A nanobody against a TfoX domain-containing protein

The starting design was a nanobody of 121 residues that had no reliably modelled position on its target, a TfoX domain-containing protein from Pseudomonadota. All structures and binding outcomes described here were computed, and none came from an assay.

The target sequence: MNELAAYIEDIFALFGPVSLRRMFGGHGIFRDGVMFGLVFDGTLYLKADAENIAAFEQQGLEQFTYTRQGKLVGLSYYRAPDHLMEDPHDAVRWAQGSFAAALRADRKRAQRTKRHPAF

The starting nanobody: EVQLVESGGGLVKPGGSLRLSCAASGFTGIIRTMAWFRQAPGKEREFVSAINRGGSTEYVDSVKGRFTISRDNAKNSLYLQMNSLRAEDTAVYYCAASDFPFSHEEFLHYWGQGTLVTVSS

A model of the two together, with the target as the first chain:
Amino acid sequence: MNELAAYIEDIFALFGPVSLRRMFGGHGIFRDGVMFGLVFDGTLYLKADAENIAAFEQQGLEQFTYTRQGKLVGLSYYRAPDHLMEDPHDAVRWAQGSFAAALRADRKRAQRTKRHPAF
Amino acid sequence: EVQLVESGGGLVKPGGSLRLSCAASGFTGIIRTMAWFRQAPGKEREFVSAINRGGSTEYVDSVKGRFTISRDNAKNSLYLQMNSLRAEDTAVYYCAASDFPFSHEEFLHYWGQGTLVTVSS
């Protein structure tokens, strides 16, 4: 936790204060209470939606997937490019895109919660 | 089809106790994560507690020491023992489950309809 948290905070230092929360099986990466990334099995993933997904696809970065009831299900998280770990300004650019995607997703969930539980 | 059905809600005085239950059916694999969330009137739904298949637990700070989550893997049932209840615990309590290990609500794909807990004098 301490070593991973320091590493992630360093990567995103110019983006702003981020925090990690342990969440069975991995860690969520948060800013202002909004999860914009996750770490699973040592790999960093960032939130994507229709507005920022092209940047991930253009670099061939894989979507985070898992098997549900025999079918492969993709989550709205994609592997982070290695270069953002070497360039703090690149890390800011990618984090801002993923944070915006996370805010859009939170708005959609809030609208559904007014009528039904999430989904 | 997966169904989650909560029970055990009701009216209780401050300092009292309630035990919530949730029965899961229709799951074709291992339920890795089960969790309780709650939503008070006019507020966003909030995390209360989660438990994984191996029995590890997480709690929101406001309920630590008062609430105990447990599960019966053979019955696919989830429980929440709520002690020392306070007015601020008044909410609709939701059961959630997933075959994925993360406890964040984004990854909890199955939800019950909720059971109302009212803590009032």
């Amino acid at each position: 936790m301490n070593e991973l948290a320091a590493y992630i905070e360093d990567i995103f230092a110019l983006f702003g204060p981020v925090s990690l929360r342990r969440m069975f099986g991995g860690h969520g990466i948060f800013r202002d209470g909004v999860m914009f990334g996750l770490v699973f099995d040592g790999t960093l993933y960032l939130k994507a939606d229709a507005e920022n997904i092209a940047a991930f696809e253009q670099q061939g970065l894989e979507q985070f997937t898992y098997t549900r009831q025999g079918k492969l299900v993709g989550l709205s998280y994609y592997r982070a490019p290695d270069h953002l770990m070497e360039d703090p300004h690149d890390a800011v650019r990618w984090a801002q895109g993923s944070f915006a995607a996370a805010l859009r997703a939170d708005r959609k969930r809030a609208q559904r919660t007014k009528r039904h539980p999430a989904f | 089809e997966v169904q989650l059905v909560e029970s055990g809600g009701g009216l209780v005085k401050p300092g009292g106790s309630l035990r919530l239950s949730c029965a899961a059916s229709g799951f074709t694999g291992i339920i890795r994560t089960m969790a309780w969330f709650r939503q008070a009137p006019g507020k966003e739904r909030e995390f209360v507690s989660a438990i994984n298949r191996g029995g590890s637990t997480e709690y929101v700070d406001s309920v630590k020491g008062r609430f105990t989550i447990s599960r019966d893997n053979a019955k696919n049932s989830l429980y929440l023992q709520m002690n020392s209840l306070r007015a601020e615990d008044t909410a609709v309590y939701y059961c959630a489950a997933s075959d994925f290990p993360f406890s964040h609500e984004e990854f909890l794909h199955y939800w019950g309809q909720g059971t109302l807990v009212t803590v009032s004098s």

Residues are numbered sequentially along each chain, not by an antibody scheme. Each variant was made from the best design so far, the incumbent, and compared with it.

The first variant combined Phe100Pro and Phe102Ile in CDR3, the binder's third recognition loop. With the starting design unplaced, neither phenylalanine had identifiable partners. Put simply, the pair was predicted to make the binder stick less tightly. The variant also lacked a dependable pose, so contacts could not explain the result, and the starting design remained the incumbent.

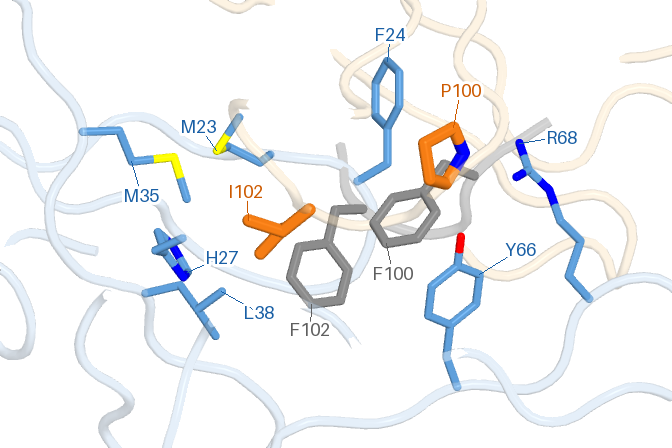
Phe100Pro and Phe102Ile, with the old binder laid onto the new pose, old side chains in gray, new ones in orange, and target residues including Met23, Phe24 and Tyr66 in blue. Each close-up shows one of several predicted models, with close polar atoms joined by dashes; the text counts only contacts that most of the models share.

The same two unplaced phenylalanines were next changed by Phe100Leu and Phe102Leu. This variant's predicted affinity increased, and it became the incumbent. A defined pose emerged, with Leu100 against the target's Tyr66 and Leu102 among its Met23, Leu38, Phe40 and Phe64. Leucine is hydrophobic but smaller and more pliable than phenylalanine, which may have helped the loop settle on this nonpolar surface, although either change could have been responsible.

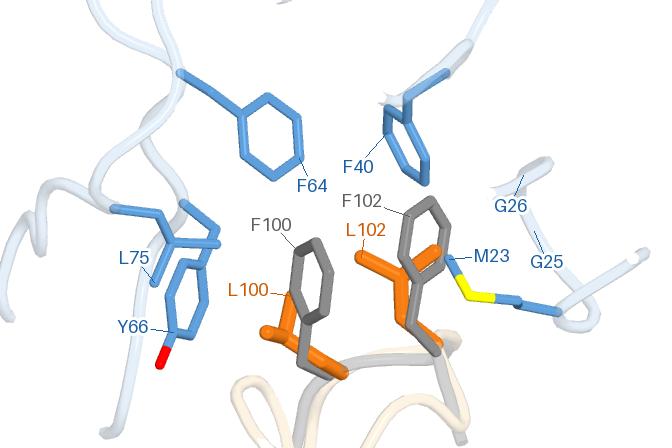
Phe100Leu and Phe102Leu with target residues including Met23, Phe40, Phe64 and Tyr66.

Asp99Glu and His109Leu followed, both in CDR3. Asp99 had only grazed the target from Tyr66 to Gln69, whereas His109 had hydrogen-bonded to Tyr66 and rested against it and Arg68. The pair amounted to a large downgrade in predicted binding. No trustworthy pose remained. Leucine cannot supply histidine's side-chain hydrogen bond, a plausible cause that this double change did not isolate.

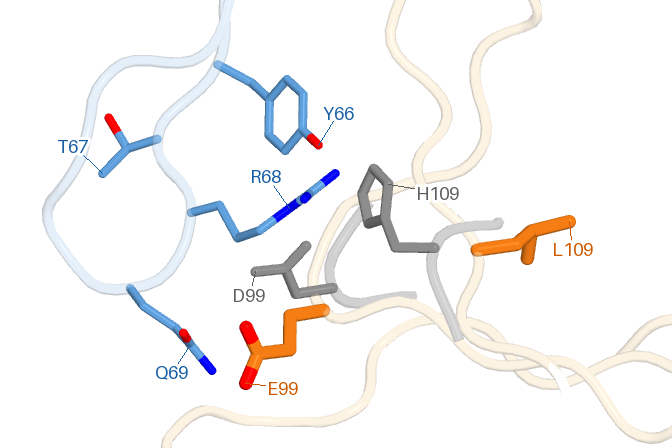
Asp99Glu and His109Leu laid onto the earlier design's pose, beside target Tyr66, Thr67, Arg68 and Gln69.

Glu58Gln in CDR2 was paired with Leu102Phe. Glu58 had touched the target's Phe24 and hydrogen-bonded to its backbone, while Leu102 had lain among target Met23, Leu38, Phe40 and Phe64. Together the changes were predicted to make the binder hold more tightly, and both were carried forward alongside Leu100.

Gln58 still touched Phe24 but now bonded to the backbone of target Arg22, and Phe102 met target Met23, Gly25, Phe40 and Phe64. Elsewhere, the binder's Leu100 reached target Leu75, its Ser103 formed a backbone hydrogen bond with Met23, and its Glu106 met target Arg109, while its Pro101 and His104 left Phe40 and Met23, respectively. An amide can donate a hydrogen bond to a backbone carbonyl, and a ring offers a broad packing face, so either change might have helped.

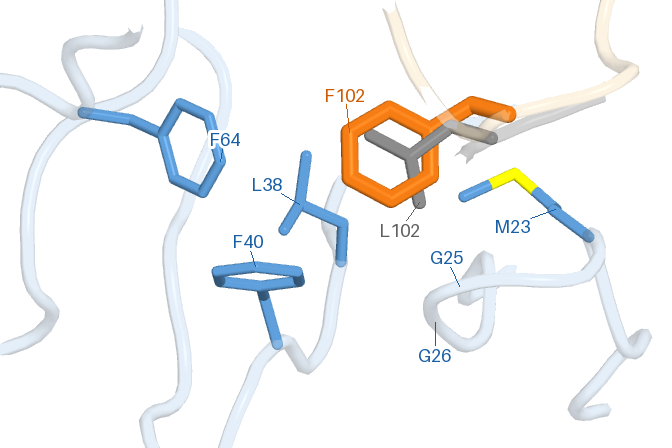
Leu102Phe with target residues including Met23, Gly25, Phe40 and Phe64.

Thr28Gln changed a CDR1 residue that had hydrogen-bonded to the target's Gln69. The variant's computed affinity was roughly maintained, and the incumbent was kept. Gln28 made only glancing contact with Gln69, suggesting that the threonine's bond contributed little, as is common where water can substitute.

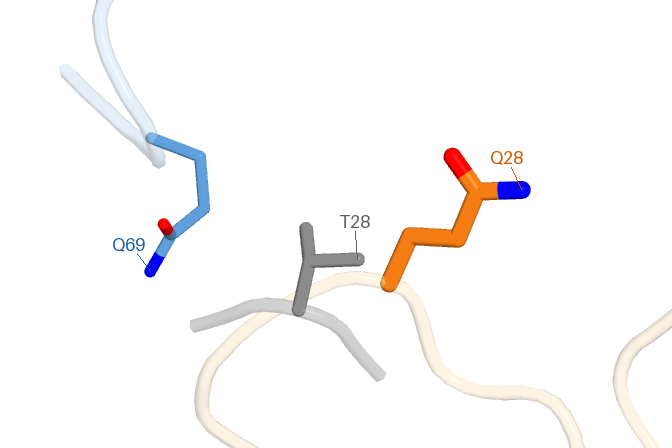
Thr28Gln beside target Gln69.

Asp99Glu was then combined with Leu100Phe. In the incumbent, Asp99 had formed a salt bridge with the target's Arg68, and Leu100 had rested on its Tyr66 and Leu75. The combination was a downgrade to modelled binding. Glu99 lay along Arg68 and hydrogen-bonded to target Gln69, while Phe100 spread across target Phe40, Phe64, Tyr66 and Leu75. However, the binder's Pro101 and Ser103 lost their backbone bonds to Gly25 and Met23, and its Phe102 exchanged Phe64 for target Gly26 and Met35. The added contacts seemed to come at the cost of displacing the loop.

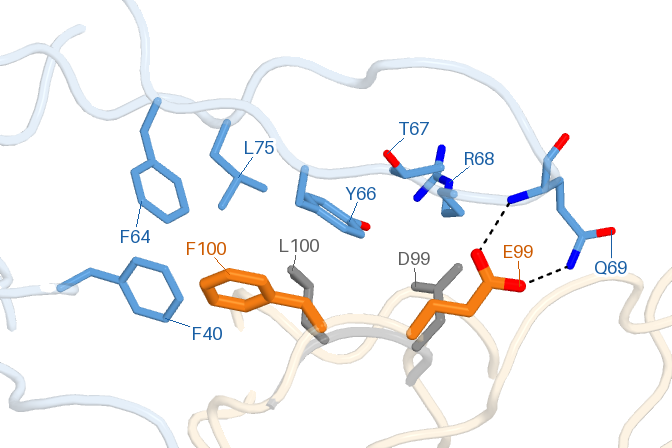
Asp99Glu and Leu100Phe with target residues including Phe40, Tyr66, Arg68 and Gln69.

Ala50Leu in CDR2 came with Pro101Thr in CDR3. Ala50 had touched the target's Phe24, and Pro101 had sat against its Gly25, their backbones hydrogen-bonded. In plain terms, this binder was expected to stick far less tightly. It could no longer be placed with confidence. Leucine may have crowded Phe24, or the loss of proline's ring may have loosened the loop.

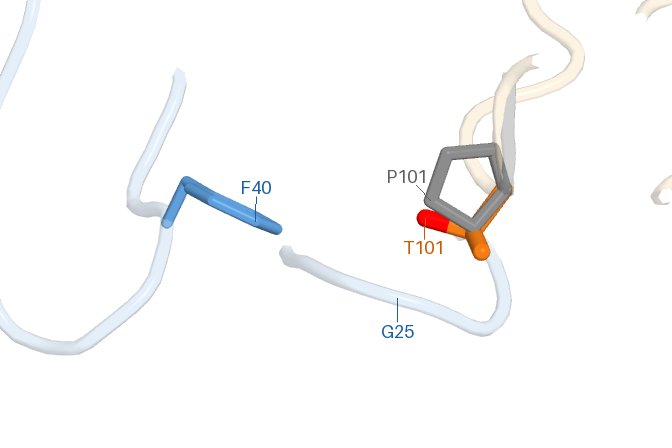
Pro101Thr laid onto the earlier design's pose, with target Gly25 and Phe40.

Another variant joined Gly26Leu to His109Phe. The binder's Gly26, in CDR1, had made no consistent target contact, while His109 in this incumbent had hydrogen-bonded to target Arg68. Predicted affinity decreased sharply. The pose became uncertain, leaving two candidate explanations: phenylalanine lacks histidine's hydrogen-bonding nitrogens, and leucine cannot adopt every backbone shape open to glycine.

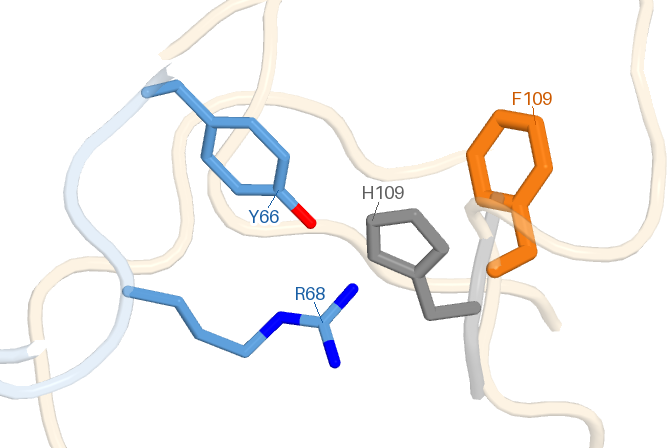
His109Phe laid onto the earlier design's pose, with target Tyr66 and Arg68.

Phe27Leu and Ala50Thr altered, respectively, a CDR1 residue with no regular target partner and the alanine facing target Phe24. The result was a predicted downgrade to binding. Leu27 still had no regular partner and Thr50 still touched Phe24, so the contacts did not explain it. A branched side chain may have fitted poorly at position 50, or Phe27 may have supported its own loop.

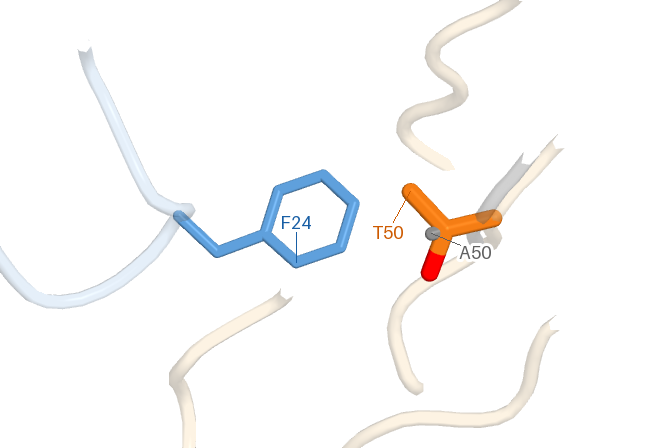
Ala50Thr beside target Phe24.

Tyr110Gln replaced a CDR3 ring that had only brushed the target's Arg68. On its own, the change was predicted to loosen the binder's hold. Gln110 made no lasting target contact, and the binder's Leu100 and Glu106 parted from target Leu75 and Arg109. These more distant losses suggested that the tyrosine helped to position CDR3.

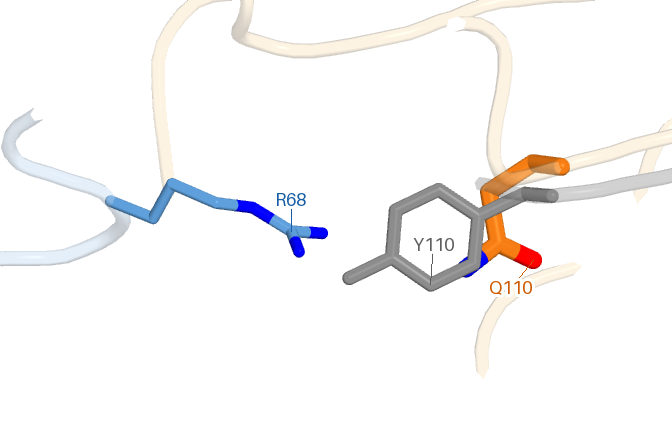
Tyr110Gln with target Arg68.

Phe102Trp changed the ring that had lain against the target's Met23, Gly25, Phe40 and Phe64. The variant's computed affinity fell steeply. No convincing pose was found. Since both leucine and phenylalanine had been accommodated here, tryptophan's double ring was probably too large for the space.

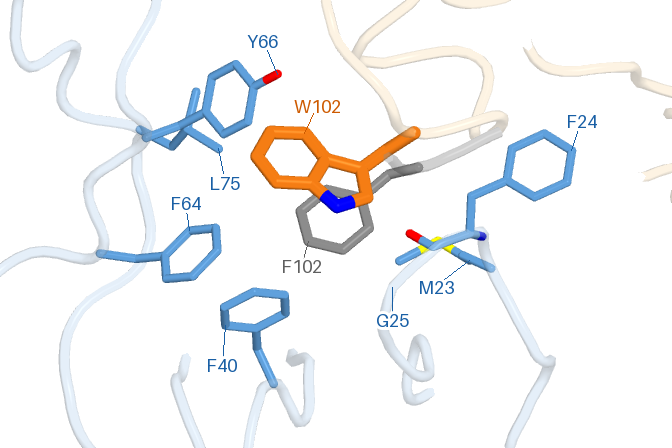
Phe102Trp with target residues including Met23, Gly25, Phe40 and Phe64.

Asp99Glu was also made alone, replacing the aspartate that had lain against target Arg68 in a salt bridge. It proved an upgrade to predicted binding, and this variant became the incumbent. Glu99 rested on Arg68 without the salt bridge. The backbones of the binder's Gly26 and Thr28 gained hydrogen bonds to target Gln69, and Phe102 reached the target's own Gly26, although Glu106 lost target Arg109. The extra methylene may have let CDR1 and CDR3 settle more favorably.

This result also clarified the earlier pairs containing Asp99Glu. It placed the loss in one on Leu100Phe, the only difference from the new incumbent, and pointed less directly to His109Leu in the other.

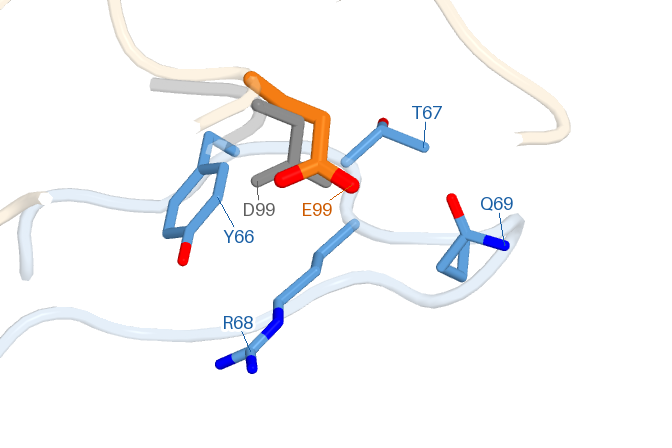
Asp99Glu beside target Tyr66, Thr67, Arg68 and Gln69.

Glu99Tyr then exchanged the glutamate resting on target Arg68 for an aromatic residue. Put simply, the binder was predicted to stick much less tightly. It adopted a different pose, in which Tyr99 merely skimmed the target's Gly42 and Thr43. The bulky, uncharged ring apparently did not suit the position beside the arginine, where both acidic residues had fitted.

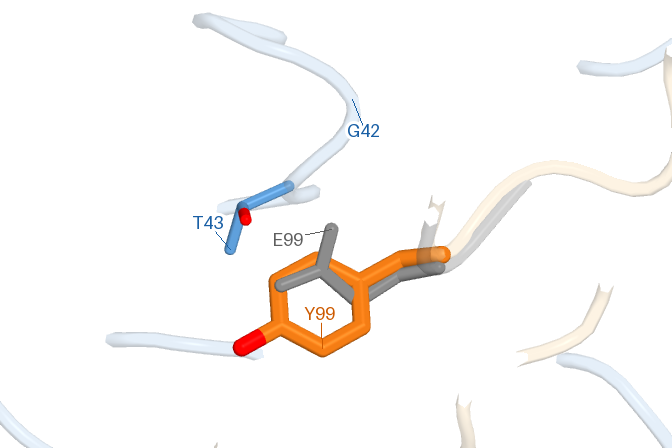
Glu99Tyr, with the old binder laid onto the new pose, near target Gly42 and Thr43.

Ser56Tyr and Phe102Tyr were introduced together. Ser56 in CDR2 had lightly touched target Phe24, while Phe102 had been surrounded by target Met23, Gly25, Gly26, Leu38, Phe40 and Phe64. Modelled affinity decreased greatly. The variant had no settled placement. Burying a hydroxyl in the nonpolar site around position 102 could have been costly, though added bulk at position 56 could also have contributed.

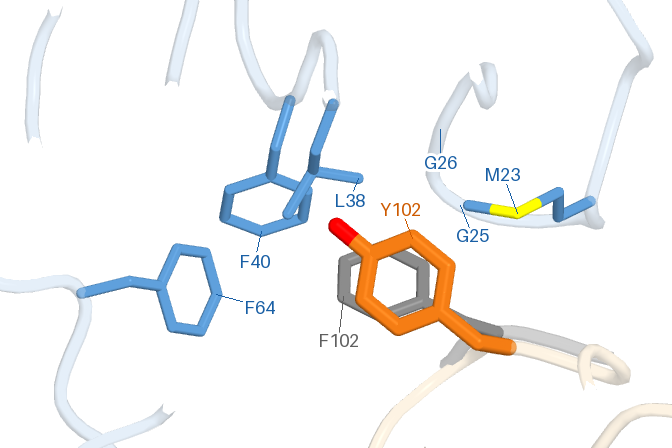
Phe102Tyr laid onto the earlier design's pose, with target residues including Met23, Leu38, Phe40 and Phe64.

Ala50Glu put an acidic side chain where a methyl group had met the target's Phe24. This was a major downgrade to computed binding. Glu50 still touched the ring, but the binder's Gln58 lost its hydrogen bond to the backbone of target Arg22. Both size and a partly buried charge were likely liabilities, consistent with the losses in the variants carrying leucine or threonine here.

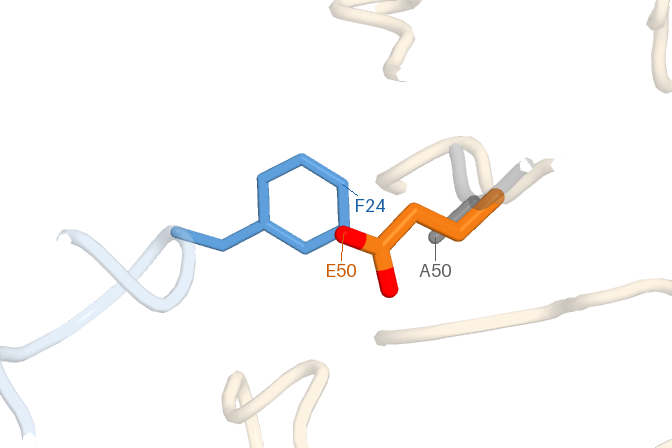
Ala50Glu beside target Phe24.

Glu99Leu and Phe102Asp changed the residue lying on target Arg68 and the ring seated among target Met23, Leu38, Phe40 and Phe64. The pair was predicted to leave the binder with a far weaker grip. No reliable pose survived. Aspartate would cover little of the hydrophobic site and be costly to strip of water, while leucine would remove a negative charge beside the arginine. Their shares of the loss could not be separated.

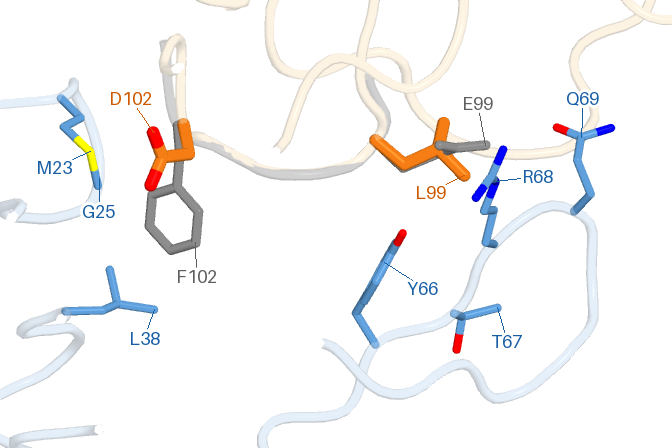
Glu99Leu and Phe102Asp laid onto the earlier design's pose, with target residues including Met23, Leu38 and Arg68.

Gln58Tyr was combined with Tyr110Ile. Gln58 had bonded to the backbone of target Arg22 and touched Phe24, and Tyr110 in this incumbent had both leaned on target Arg68 and hydrogen-bonded to it. The variant's predicted affinity decreased. Tyr58 lay along target Arg22, Met23 and Phe24 without the hydrogen bond, and Ile110 had no persistent partner. The binder's Ser56 gained contact with Phe24 and its Glu99 bonded to target Gln69, while its Gly26 lost that partner. The earlier Tyr110Gln result made removal of that tyrosine a plausible cause, without clearing position 58.

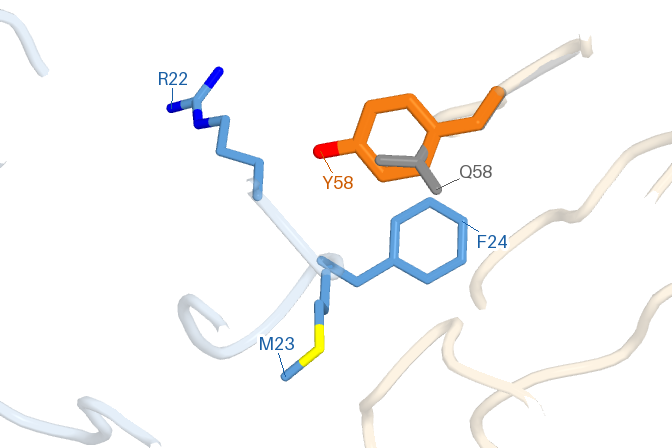
Gln58Tyr with target Arg22, Met23 and Phe24.

Gly29Asn in CDR1 accompanied Pro101Met. Gly29 had scarcely reached target Gln69, and Pro101 had nestled against target Gly25 with a hydrogen bond between their backbones. The pair represented a large downgrade in expected binding. Asn29 made only faint contacts from target Thr67 to Gly70, and Met101 kept the backbone bond but lost the packing on Gly25. As in the variant carrying Thr101, proline's shape and rigidity may have been missed, though neither variant tested that alone.

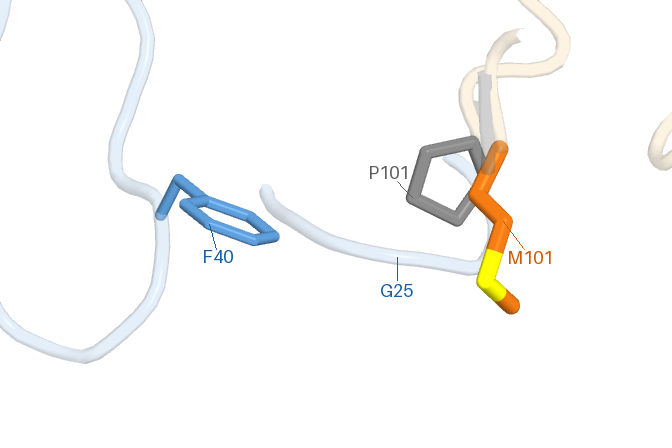
Pro101Met with target Gly25 and Phe40.

The best design overall was the incumbent established by Asp99Glu alone. It differed from the start by Glu58Gln, Asp99Glu and Phe100Leu and ranked far above it in predicted binding, with an interface modelled at moderate confidence.

Its sequence: EVQLVESGGGLVKPGGSLRLSCAASGFTGIIRTMAWFRQAPGKEREFVSAINRGGSTQYVDSVKGRFTISRDNAKNSLYLQMNSLRAEDTAVYYCAASELPFSHEEFLHYWGQGTLVTVSS

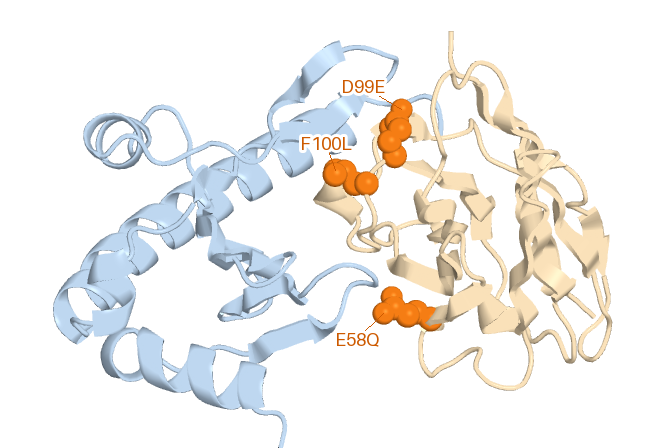
The whole final complex, with the target in pale blue, the binder in pale orange and the side chains that differ from the start as orange spheres.

Against this target, the predictions favored a CDR3 whose hydrophobic residues were closely matched in size to the surface. Leucine was preferred to phenylalanine at position 100, against target Phe64, Tyr66 and Leu75. The best design kept proline at 101 on target Gly25 and phenylalanine at 102 among target Met23, Leu38, Phe40 and Phe64. The binder's His104 and Phe107 extended this packing, and its Glu106 paired with target Lys47, although those positions were never varied.

Around this core, the predictions favored glutamate at 99 and the hydrogen-bonding rings of His109 and Tyr110 near target Arg68, together with a small alanine at 50 against target Phe24. Glutamine at 58 supplied a bond to the target backbone, though its benefit was never isolated. The clearest things to avoid were tryptophan at 102, tyrosine at 99, glutamate at 50 and loss of the tyrosine at 110. Paired changes also argued, less certainly, against polar groups at 102 and against replacing Pro101 or His109.